# Fitting a minibinder to an immunity protein

How does a small helical protein settle onto a surface where oily, aromatic and charged groups lie side by side? Covering nonpolar atoms is generally favorable, but polar groups that lose their water need new partners. That is the problem posed by the strands and loops of this target, a bacterial Immunity protein 40 domain-containing protein.

Target sequence, possibly one domain of the protein: MTMTWSEDVKKILESGVSLSSVGINNWALNKDQAMLAIDEFEKHKIPVLGGDVYEMVDGYPEANYDNWYCDRNANEELEDFVARSAGNARDYIESYSNLSGQETYFVLIAQ

Starting 79-residue binder: NETEKALKAFKDLRNEYKKKYPGIKLPPFEKLFQAYMNVVEEGPDDPPETILDKAKKRGKKMMKKAVKKFLEELKKANQ

Backbone model:
Amino acid sequence: MTMTWSEDVKKILESGVSLSSVGINNWALNKDQAMLAIDEFEKHKIPVLGGDVYEMVDGYPEANYDNWYCDRNANEELEDFVARSAGNARDYIESYSNLSGQETYFVLIAQ
Amino acid sequence: NETEKALKAFKDLRNEYKKKYPGIKLPPFEKLFQAYMNVVEEGPDDPPETILDKAKKRGKKMMKKAVKKFLEELKKANQ
């Protein structure tokens, strides 16, 4: 099964750091890029199911193994879940801080 | 849908291992998602139940590998 993104979403994702070198077909996005991507996912009615946190270590993004996941509630309409999952992702990213002081990046899992 | 079921199963699996091994560095959520996608690509005609079962087995193998690494690091820290 192949996921196809709209050009607007694709442009935002491709502005991030590709993780293909570590076997991940996705991009590490800084906070601003992640917020833009979440907006585009919501506009296209795509829920943000969760994400992973990365830190820039010696010029290279490395997972710090923090993450979040947004469960769809029983009987929740898709439109409601899209909005709630986008809000949850924004809240997580906005409030996120790490003790290392390293620049923080986010990988979004949207489906 | 089937993707949501797989991701929920991976969430449950991560929570199980995180509880048993506090401080463990488990695979990033995206890595587990890619394992699911690989199962789908390898057997596009497989029934959804089979795809889910295969994805769960791969996820568990990844967790066991993380546990092995975690235990090795604890052993070194105690030297």
């Amino acid at each position: 099964m192949t996921m196809t993104w709209s050009e607007d979403v694709k442009k935002i994702l491709e502005s991030g750091v590709s993780l293909s070198s570590v076997g991940i077909n996705n991009w590490a996005l800084n906070k601003d890029q992640a917020m833009l991507a979440i907006d585009e996912f919501e506009k296209h009615k795509i829920p943000v199911l969760g994400g992973d946190v990365y830190e820039m270590v010696d010029g290279y993004p490395e997972a710090n193994y923090d993450n979040w996941y947004c469960d769809r509630n029983a009987n929740e309409e898709l439109e409601d879940f899209v909005a709630r999952s986008a809000g949850n992702a924004r809240d997580y990213i906005e409030s996120y801080s790490n003790l290392s002081g390293q620049e923080t990046y986010f990988v979004l899992i949207a489906q | 849908n089937e993707t949501e079921k797989a991701l929920k199963a991976f969430k449950d699996l991560r929570n199980e291992y995180k509880k048993k091994y506090p401080g463990i560095k488990l695979p990033p959520f995206e890595k587990l998602f890619q394992a699911y996608m690989n199962v789908v690509e390898e057997g596009p005609d497989d029934p959804p139940e089979t795809i889910l079962d295969k994805a769960k087995k791969r996820g568990k193998k990844m967790m066991k590998k993380a546990v092995k690494k975690f235990l090795e690091e604890l052993k070194k820290a105690n030297q």

All structures and binding outcomes here are computed, and none has been measured. Each round makes one or two swaps in the reference, the best design so far. Target residues are labelled as such, and all others belong to the binder.

## The connecting loop and the start of helix 2

Problem 1. With arginine in place of Lys25, would you expect a stronger or weaker binder?

Solution. Neither; predicted binding is comparable, and the reference stays. Both side chains reach from the loop to lie against target Tyr65, so one long, positive residue seems to serve as well as the other.

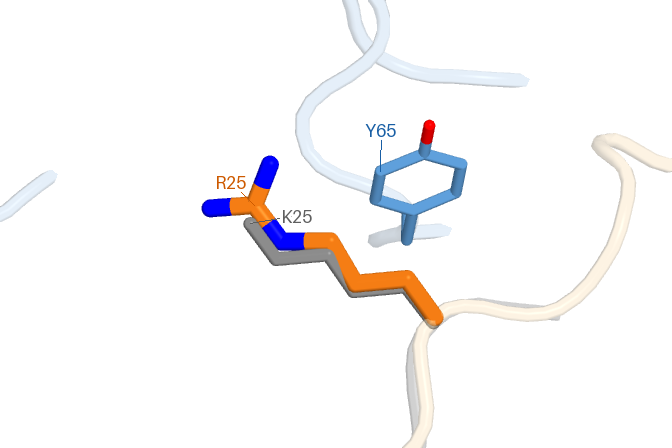
Arginine (orange) in place of Lys25 (gray), with target Tyr65 (blue). These views use one predicted model apiece and draw its polar contacts as dashes; the text follows the consensus of the predictions, so the two can differ.

Problem 2. Is the variant with aspartate in place of Phe29 and serine in place of Phe33 a weaker or stronger partner?

Solution. Far weaker, by prediction, and it is set aside. In the reference, Phe29 rests on target Tyr69 and Ile109, and Phe33 on target Gln111. The variant cannot be placed reliably. Trading both rings for small polar groups probably strips away nonpolar contact, though neither swap is tested alone.

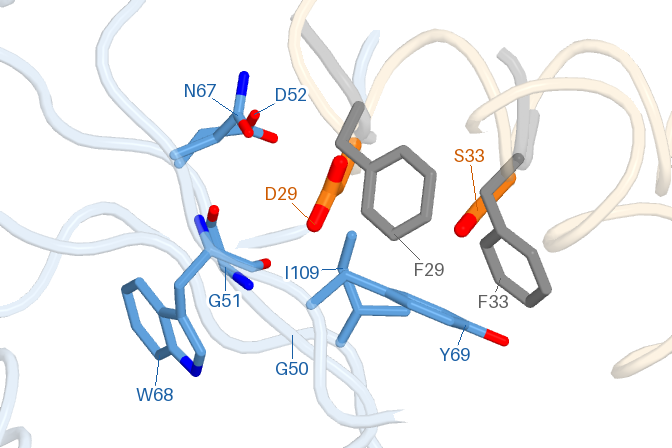
Aspartate in place of Phe29 and serine in place of Phe33, overlaid on the reference pose, with target Asp52, Tyr69 and Ile109.

Problem 3. Should isoleucine in place of Lys25, with leucine in place of Glu30, bind worse than the reference?

Solution. Yes, it is predicted to bind worse, and both swaps are dropped. Lys25 meets target Tyr65, while Glu30 hydrogen-bonds to target Asn26 and touches target Ile24, Val107 and Ile109. Leucine might seem suited to those oily neighbors, but without a trustworthy model of this complex the cause stays open.

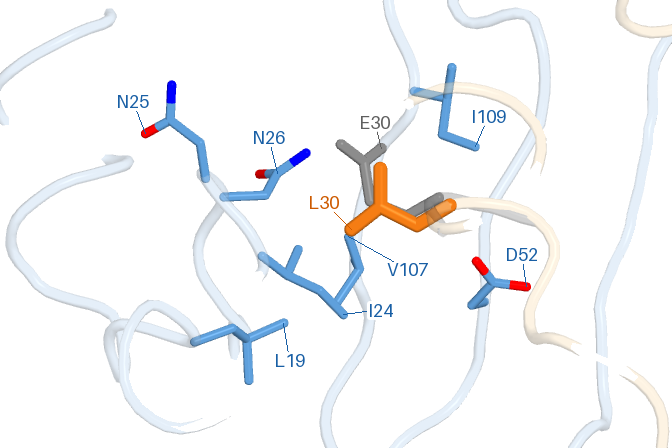
Leucine in place of Glu30, with target Ile24, Asn26, Val107 and Ile109.

## Where the helices meet the target

Problem 4. Would a variant with phenylalanine in place of Leu7 beat the reference?

Solution. Most likely, yes: predicted binding improves, and this becomes the reference. From helix 1, Leu7 touches target Leu49 and Tyr69. Phenylalanine keeps both and also reaches target Gly50 and Ile109, although Pro28 loses touch with target Tyr65. The broader ring probably fills this nonpolar patch more completely.

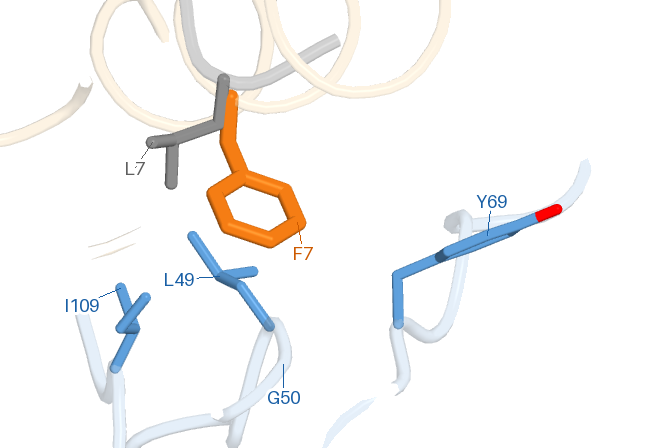
Phenylalanine in place of Leu7, with target Leu49, Gly50, Tyr69 and Ile109.

Problem 5. What does histidine in place of Glu30 do to the interaction?

Solution. Nothing notable; the modelled interaction holds, and Glu30 stays. Histidine trades the hydrogen bond to target Asn26 for one to target Tyr54, and adds packing against target Asp52 and Ile109. New contacts do not automatically make a better design.

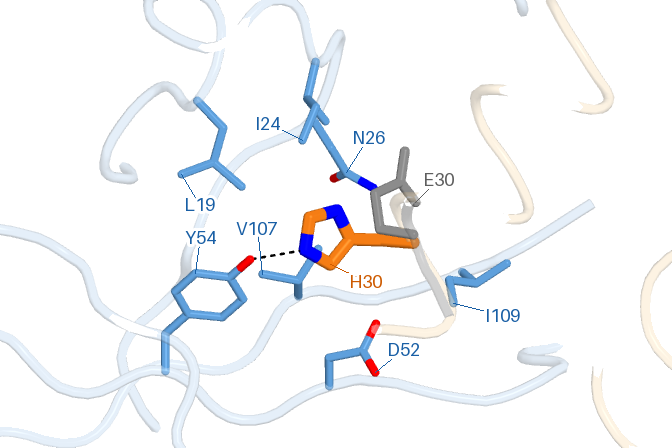
Histidine in place of Glu30, with target Asn26, Asp52, Tyr54 and Ile109.

Problem 6. Good or bad for binding: isoleucine in place of Glu4, with methionine in place of Arg14?

Solution. Bad, according to the prediction, so neither is kept. Isoleucine lies against target Arg72 and Phe81 but cannot replace the salt bridge from Glu4 to that arginine. Position 14 only grazes the target either way, making the lost charge pair the likelier cause.

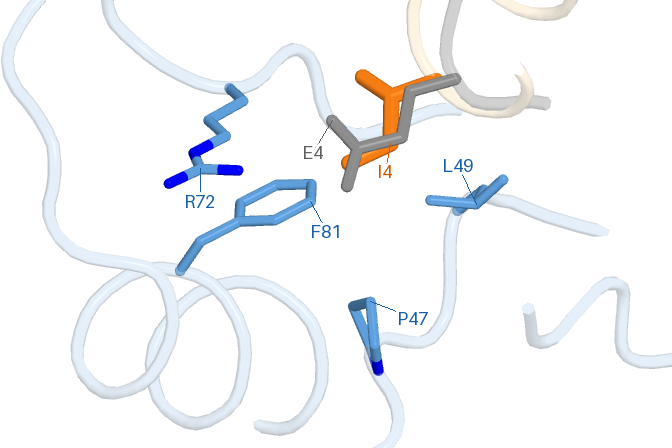
Isoleucine in place of Glu4, with target Arg72 and Phe81.

Problem 7. With threonine in place of Gln34, would you call the binder stronger or weaker?

Solution. Neither; computed binding is much as before, and Gln34 stays. Glutamine skims target Gly23 and Asn25, and threonine skims target Gly23 and Ile24. Such faint contact presumably leaves little to lose.

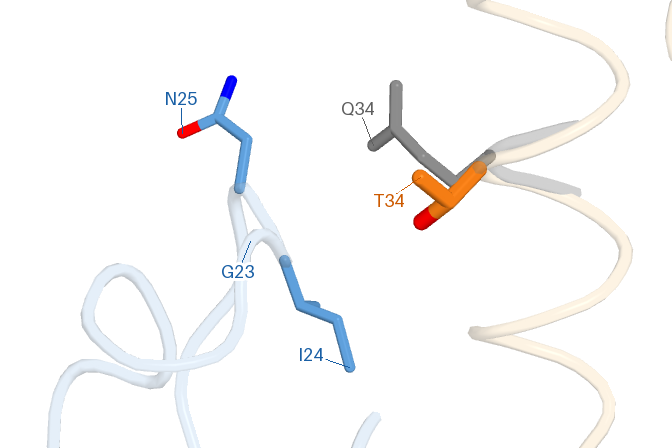
Threonine in place of Gln34, with target Gly23, Ile24 and Asn25.

Problem 8. Does asparagine in place of Phe7, with aspartate in place of Glu30, make a weaker or stronger partner?

Solution. Weaker, it appears from the model, and the reference stands. Asn7 only brushes target Tyr69, abandoning most of the patch the ring covers. Asp30 retains the hydrogen bonds to target Asn26 and Asp52, and Arg14 gains one to target Asn67. That points toward the missing ring, without clearing aspartate.

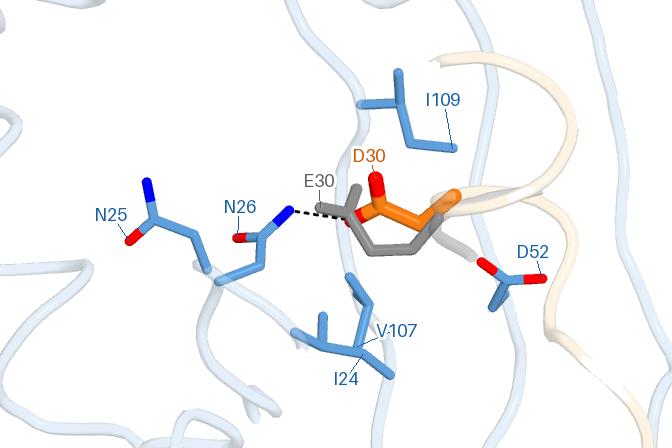
Aspartate in place of Glu30, with target Asn26, Asp52 and Ile109.

Problem 9. Should the variant with serine in place of Lys11 bind worse than the reference?

Solution. Yes, worse is the prediction, so Lys11 stays. Both residues touch target Tyr69, but only lysine forms a salt bridge with target Asp71. This single swap suggests that the charge pair is worth having.

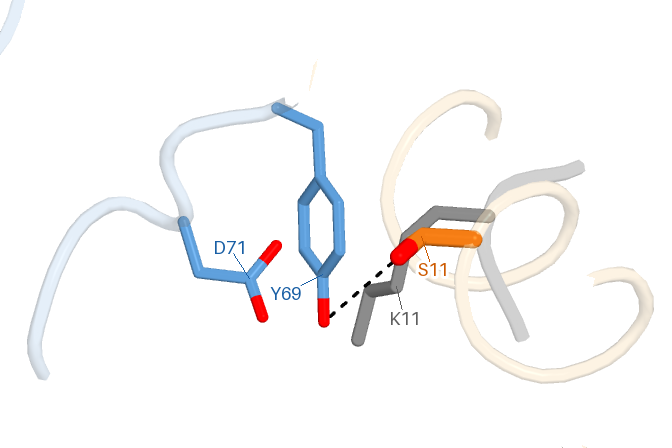
Serine in place of Lys11, with target Tyr69 and Asp71.

## Along helix 2

Problem 10. If built, would a variant with arginine in place of Met37 outdo the reference?

Solution. Probably not; they are predicted to be even, and Met37 stays. Methionine touches target Met1, whereas arginine just reaches target Ile24 and Asn25. Phe33 also parts from target Gln111, so neither lost contact seems essential.

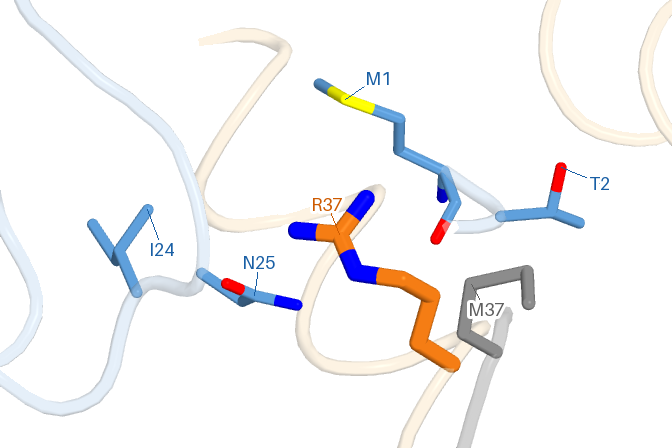
Arginine in place of Met37, with target Met1, Ile24 and Asn25.

Problem 11. What does alanine in place of Glu30 do to the interaction?

Solution. It greatly tightens the predicted interaction, and this becomes the reference. Alanine keeps the backbone hydrogen bond to target Asp52 and the contact with target Ile24, giving up target Asn26 and Val107. Gln34 now settles against target Ile24 as Lys31 leaves it.

A plausible reading is that this spot is cramped and lies too near the acidic target Asp52 to suit another negative charge. Alanine relieves both problems. Histidine and leucine remove the charge but remain bulky, and aspartate is shorter but still negative, although the last two appear only in paired swaps.

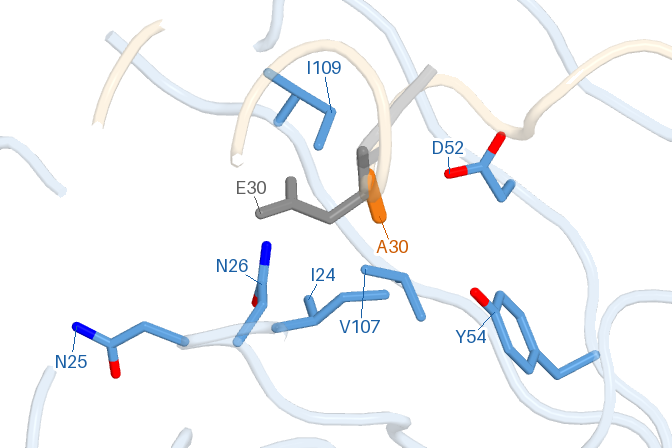
Alanine in place of Glu30, with target Ile24, Asn26, Asp52 and Val107.

Problem 12. Good or bad for binding: isoleucine in place of Met37?

Solution. Neither good nor bad in the prediction, and Met37 stays. Contact with target Met1 gives way to a glancing touch on target Met3. As with arginine, this position seems peripheral.

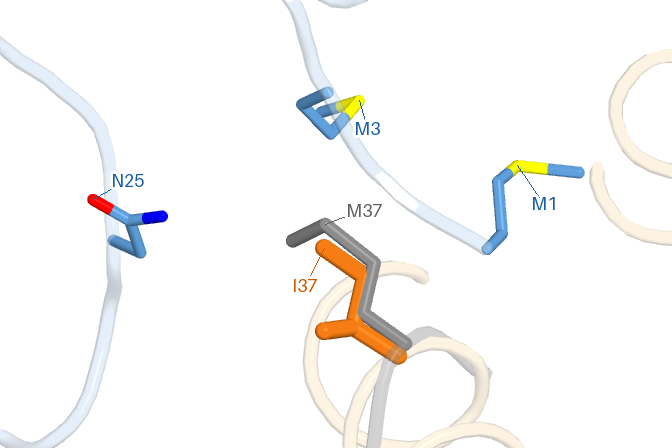
Isoleucine in place of Met37, with target Met1 and Met3.

Problem 13. With methionine in place of both Arg14 and Phe33, would you expect a stronger or weaker binder?

Solution. Stronger, as computed, and both swaps enter the reference. Met33 keeps the ring's contact with target Ile109 but not with target Gln111, while Met14 scarcely reaches target Asn67. A flexible chain may fit more comfortably at position 33, but the contacts do not explain the gain, and neither swap can take sole credit.

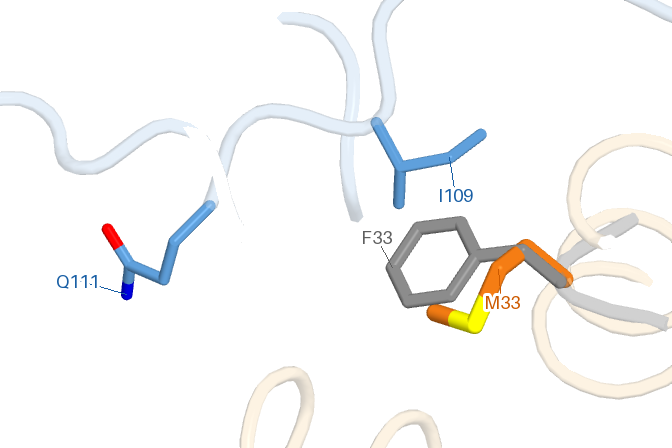
Methionine in place of Phe33, with target Ile109 and Gln111.

## The loop and its flanking helices

Problem 14. Is the variant with methionine in place of Lys25 and phenylalanine in place of Pro28 a weaker or stronger partner?

Solution. Far weaker, the prediction suggests, and it is discarded. In the reference, Lys25 lies against target Tyr65, and Pro28 against target Asp52 and Ala63. No dependable arrangement emerges for the variant. Proline restricts the backbone and may shape the approach to helix 2, but either swap could be responsible.

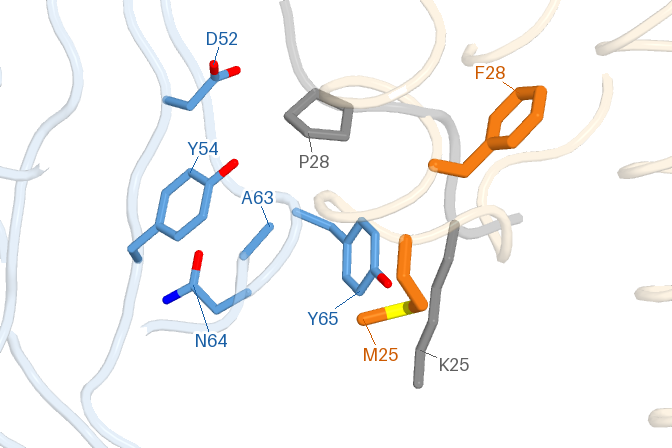
Phenylalanine in place of Pro28 and methionine in place of Lys25, overlaid on the reference pose, with target Asp52, Ala63 and Tyr65.

Problem 15. Should valine in place of Lys11, with threonine in place of Gln34, bind worse than the reference?

Solution. No, it is expected to bind about the same, and the reference stays. Valine touches target Tyr69 but loses the salt bridge to target Asp71, which Lys8 now supplies. Threonine preserves glutamine's contact with target Ile24 and its hydrogen bond to the backbone of target Asn25. The substitute bridge may explain the contrast with serine at position 11, though several other contacts shift too.

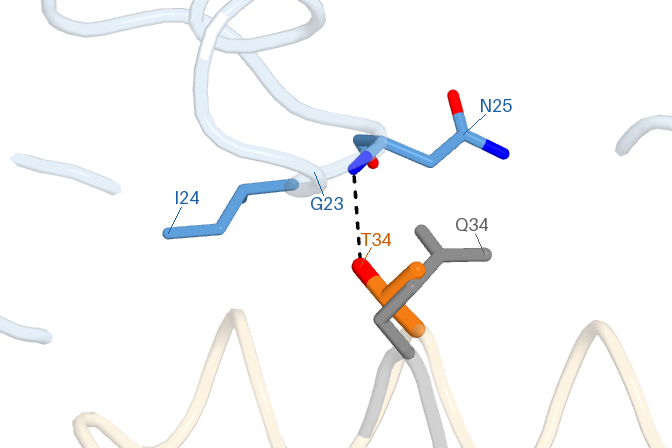
Threonine in place of Gln34, with target Gly23, Ile24 and Asn25.

Problem 16. Would a variant with methionine in place of Val40 beat the reference?

Solution. Probably not; they are level in predicted binding, and Val40 stays. Valine hardly reaches target Met1, and methionine finds no consistent partner. This part of helix 2 seems to lie beyond the useful interface.

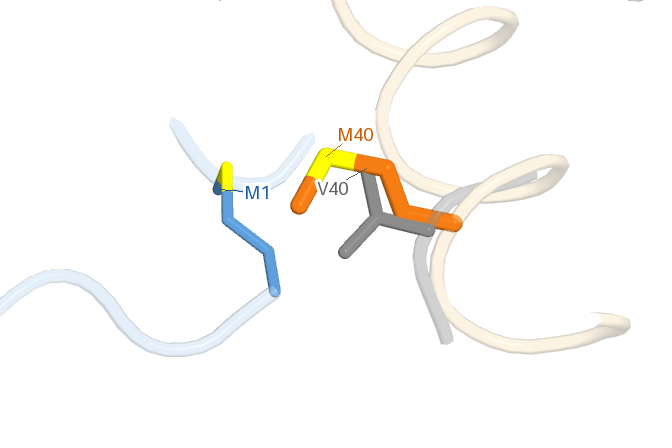
Methionine in place of Val40, with target Met1.

Problem 17. What does lysine in place of Pro28, with tyrosine in place of Met37, do to the interaction?

Solution. It loosens the modelled interaction, and neither swap is kept. Lysine retains contact with target Asp52 and Ala63, adds target Tyr65 and hydrogen-bonds to the backbone of target Val53. Tyr37 rests on target Met3, while Glu4 leaves target Leu49. These contacts do not readily explain the decline. Losing proline's rigidity would fit both rounds that replace it, but remains an inference.

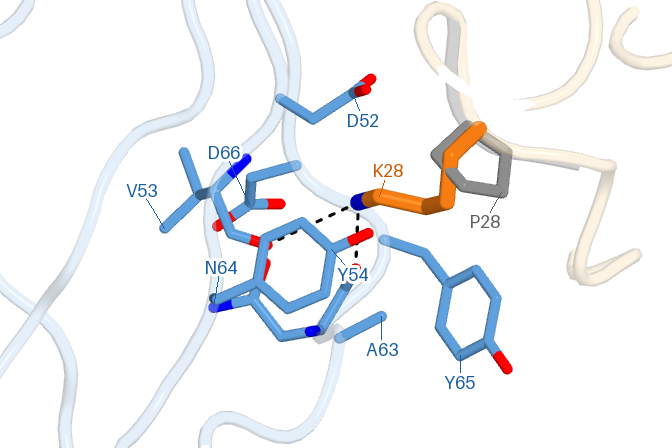
Lysine in place of Pro28, with target Asp52, Val53, Ala63 and Tyr65.

Problem 18. Good or bad for binding: valine in place of Phe29, with tyrosine in place of Met37?

Solution. Bad, by prediction, and the reference stands. Valine keeps the backbone hydrogen bond to target Asp52 and still touches target Asn67, but falls short of target Tyr69 and Ile109. Tyr37 meets target Thr2, and among other shifts Asn15 loses its hydrogen bond to target Tyr69. The missing ring is a likely cause, although tyrosine at position 37 is never tested alone and may contribute.

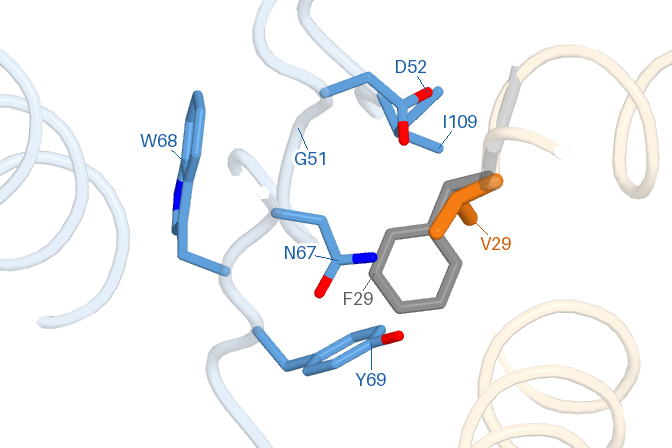
Valine in place of Phe29, with target Asp52, Asn67, Tyr69 and Ile109.

## The whole interface

The best design comes from round 13 and is predicted to bind far better than the start. It has phenylalanine in place of Leu7, alanine in place of Glu30, and methionine in place of both Arg14 and Phe33.

Final sequence: NETEKAFKAFKDLMNEYKKKYPGIKLPPFAKLMQAYMNVVEEGPDDPPETILDKAKKRGKKMMKKAVKKFLEELKKANQ

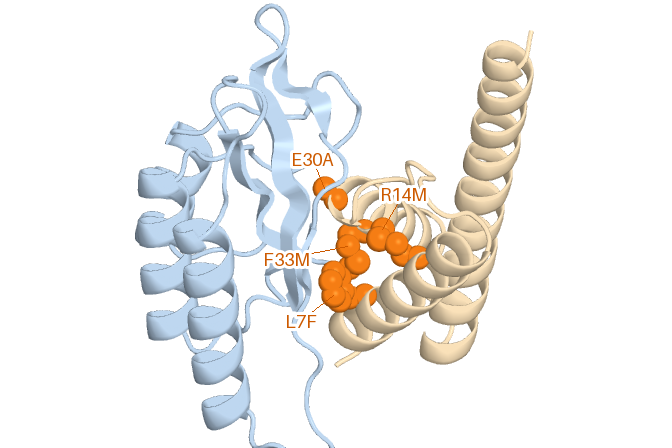
The final complex, with the target pale blue, the binder pale orange and the side chains that differ from the start as orange spheres.

The predictions favor aromatic rings at binder positions 7 and 29, together covering target Leu49, Tyr69 and Ile109. At position 30 they favor small, neutral alanine, with the backbone at 29 and 30 hydrogen-bonding to target Asp52. Methionines at 14 and 33 are favored as a pair, and Pro28 appears worth preserving in the loop.

Around this core, the favored designs pair Glu4 with target Arg72 and offer target Asp71 a lysine, from position 11 or possibly 8. Position 25 accepts lysine or arginine, position 34 accepts glutamine or threonine, and single swaps at 37 and 40 change little. The predictions argue against shrinking the rings at 7 and 29, placing bulk or negative charge at 30, replacing Pro28, or leaving either salt bridge broken, though several of these cautions rest on paired swaps.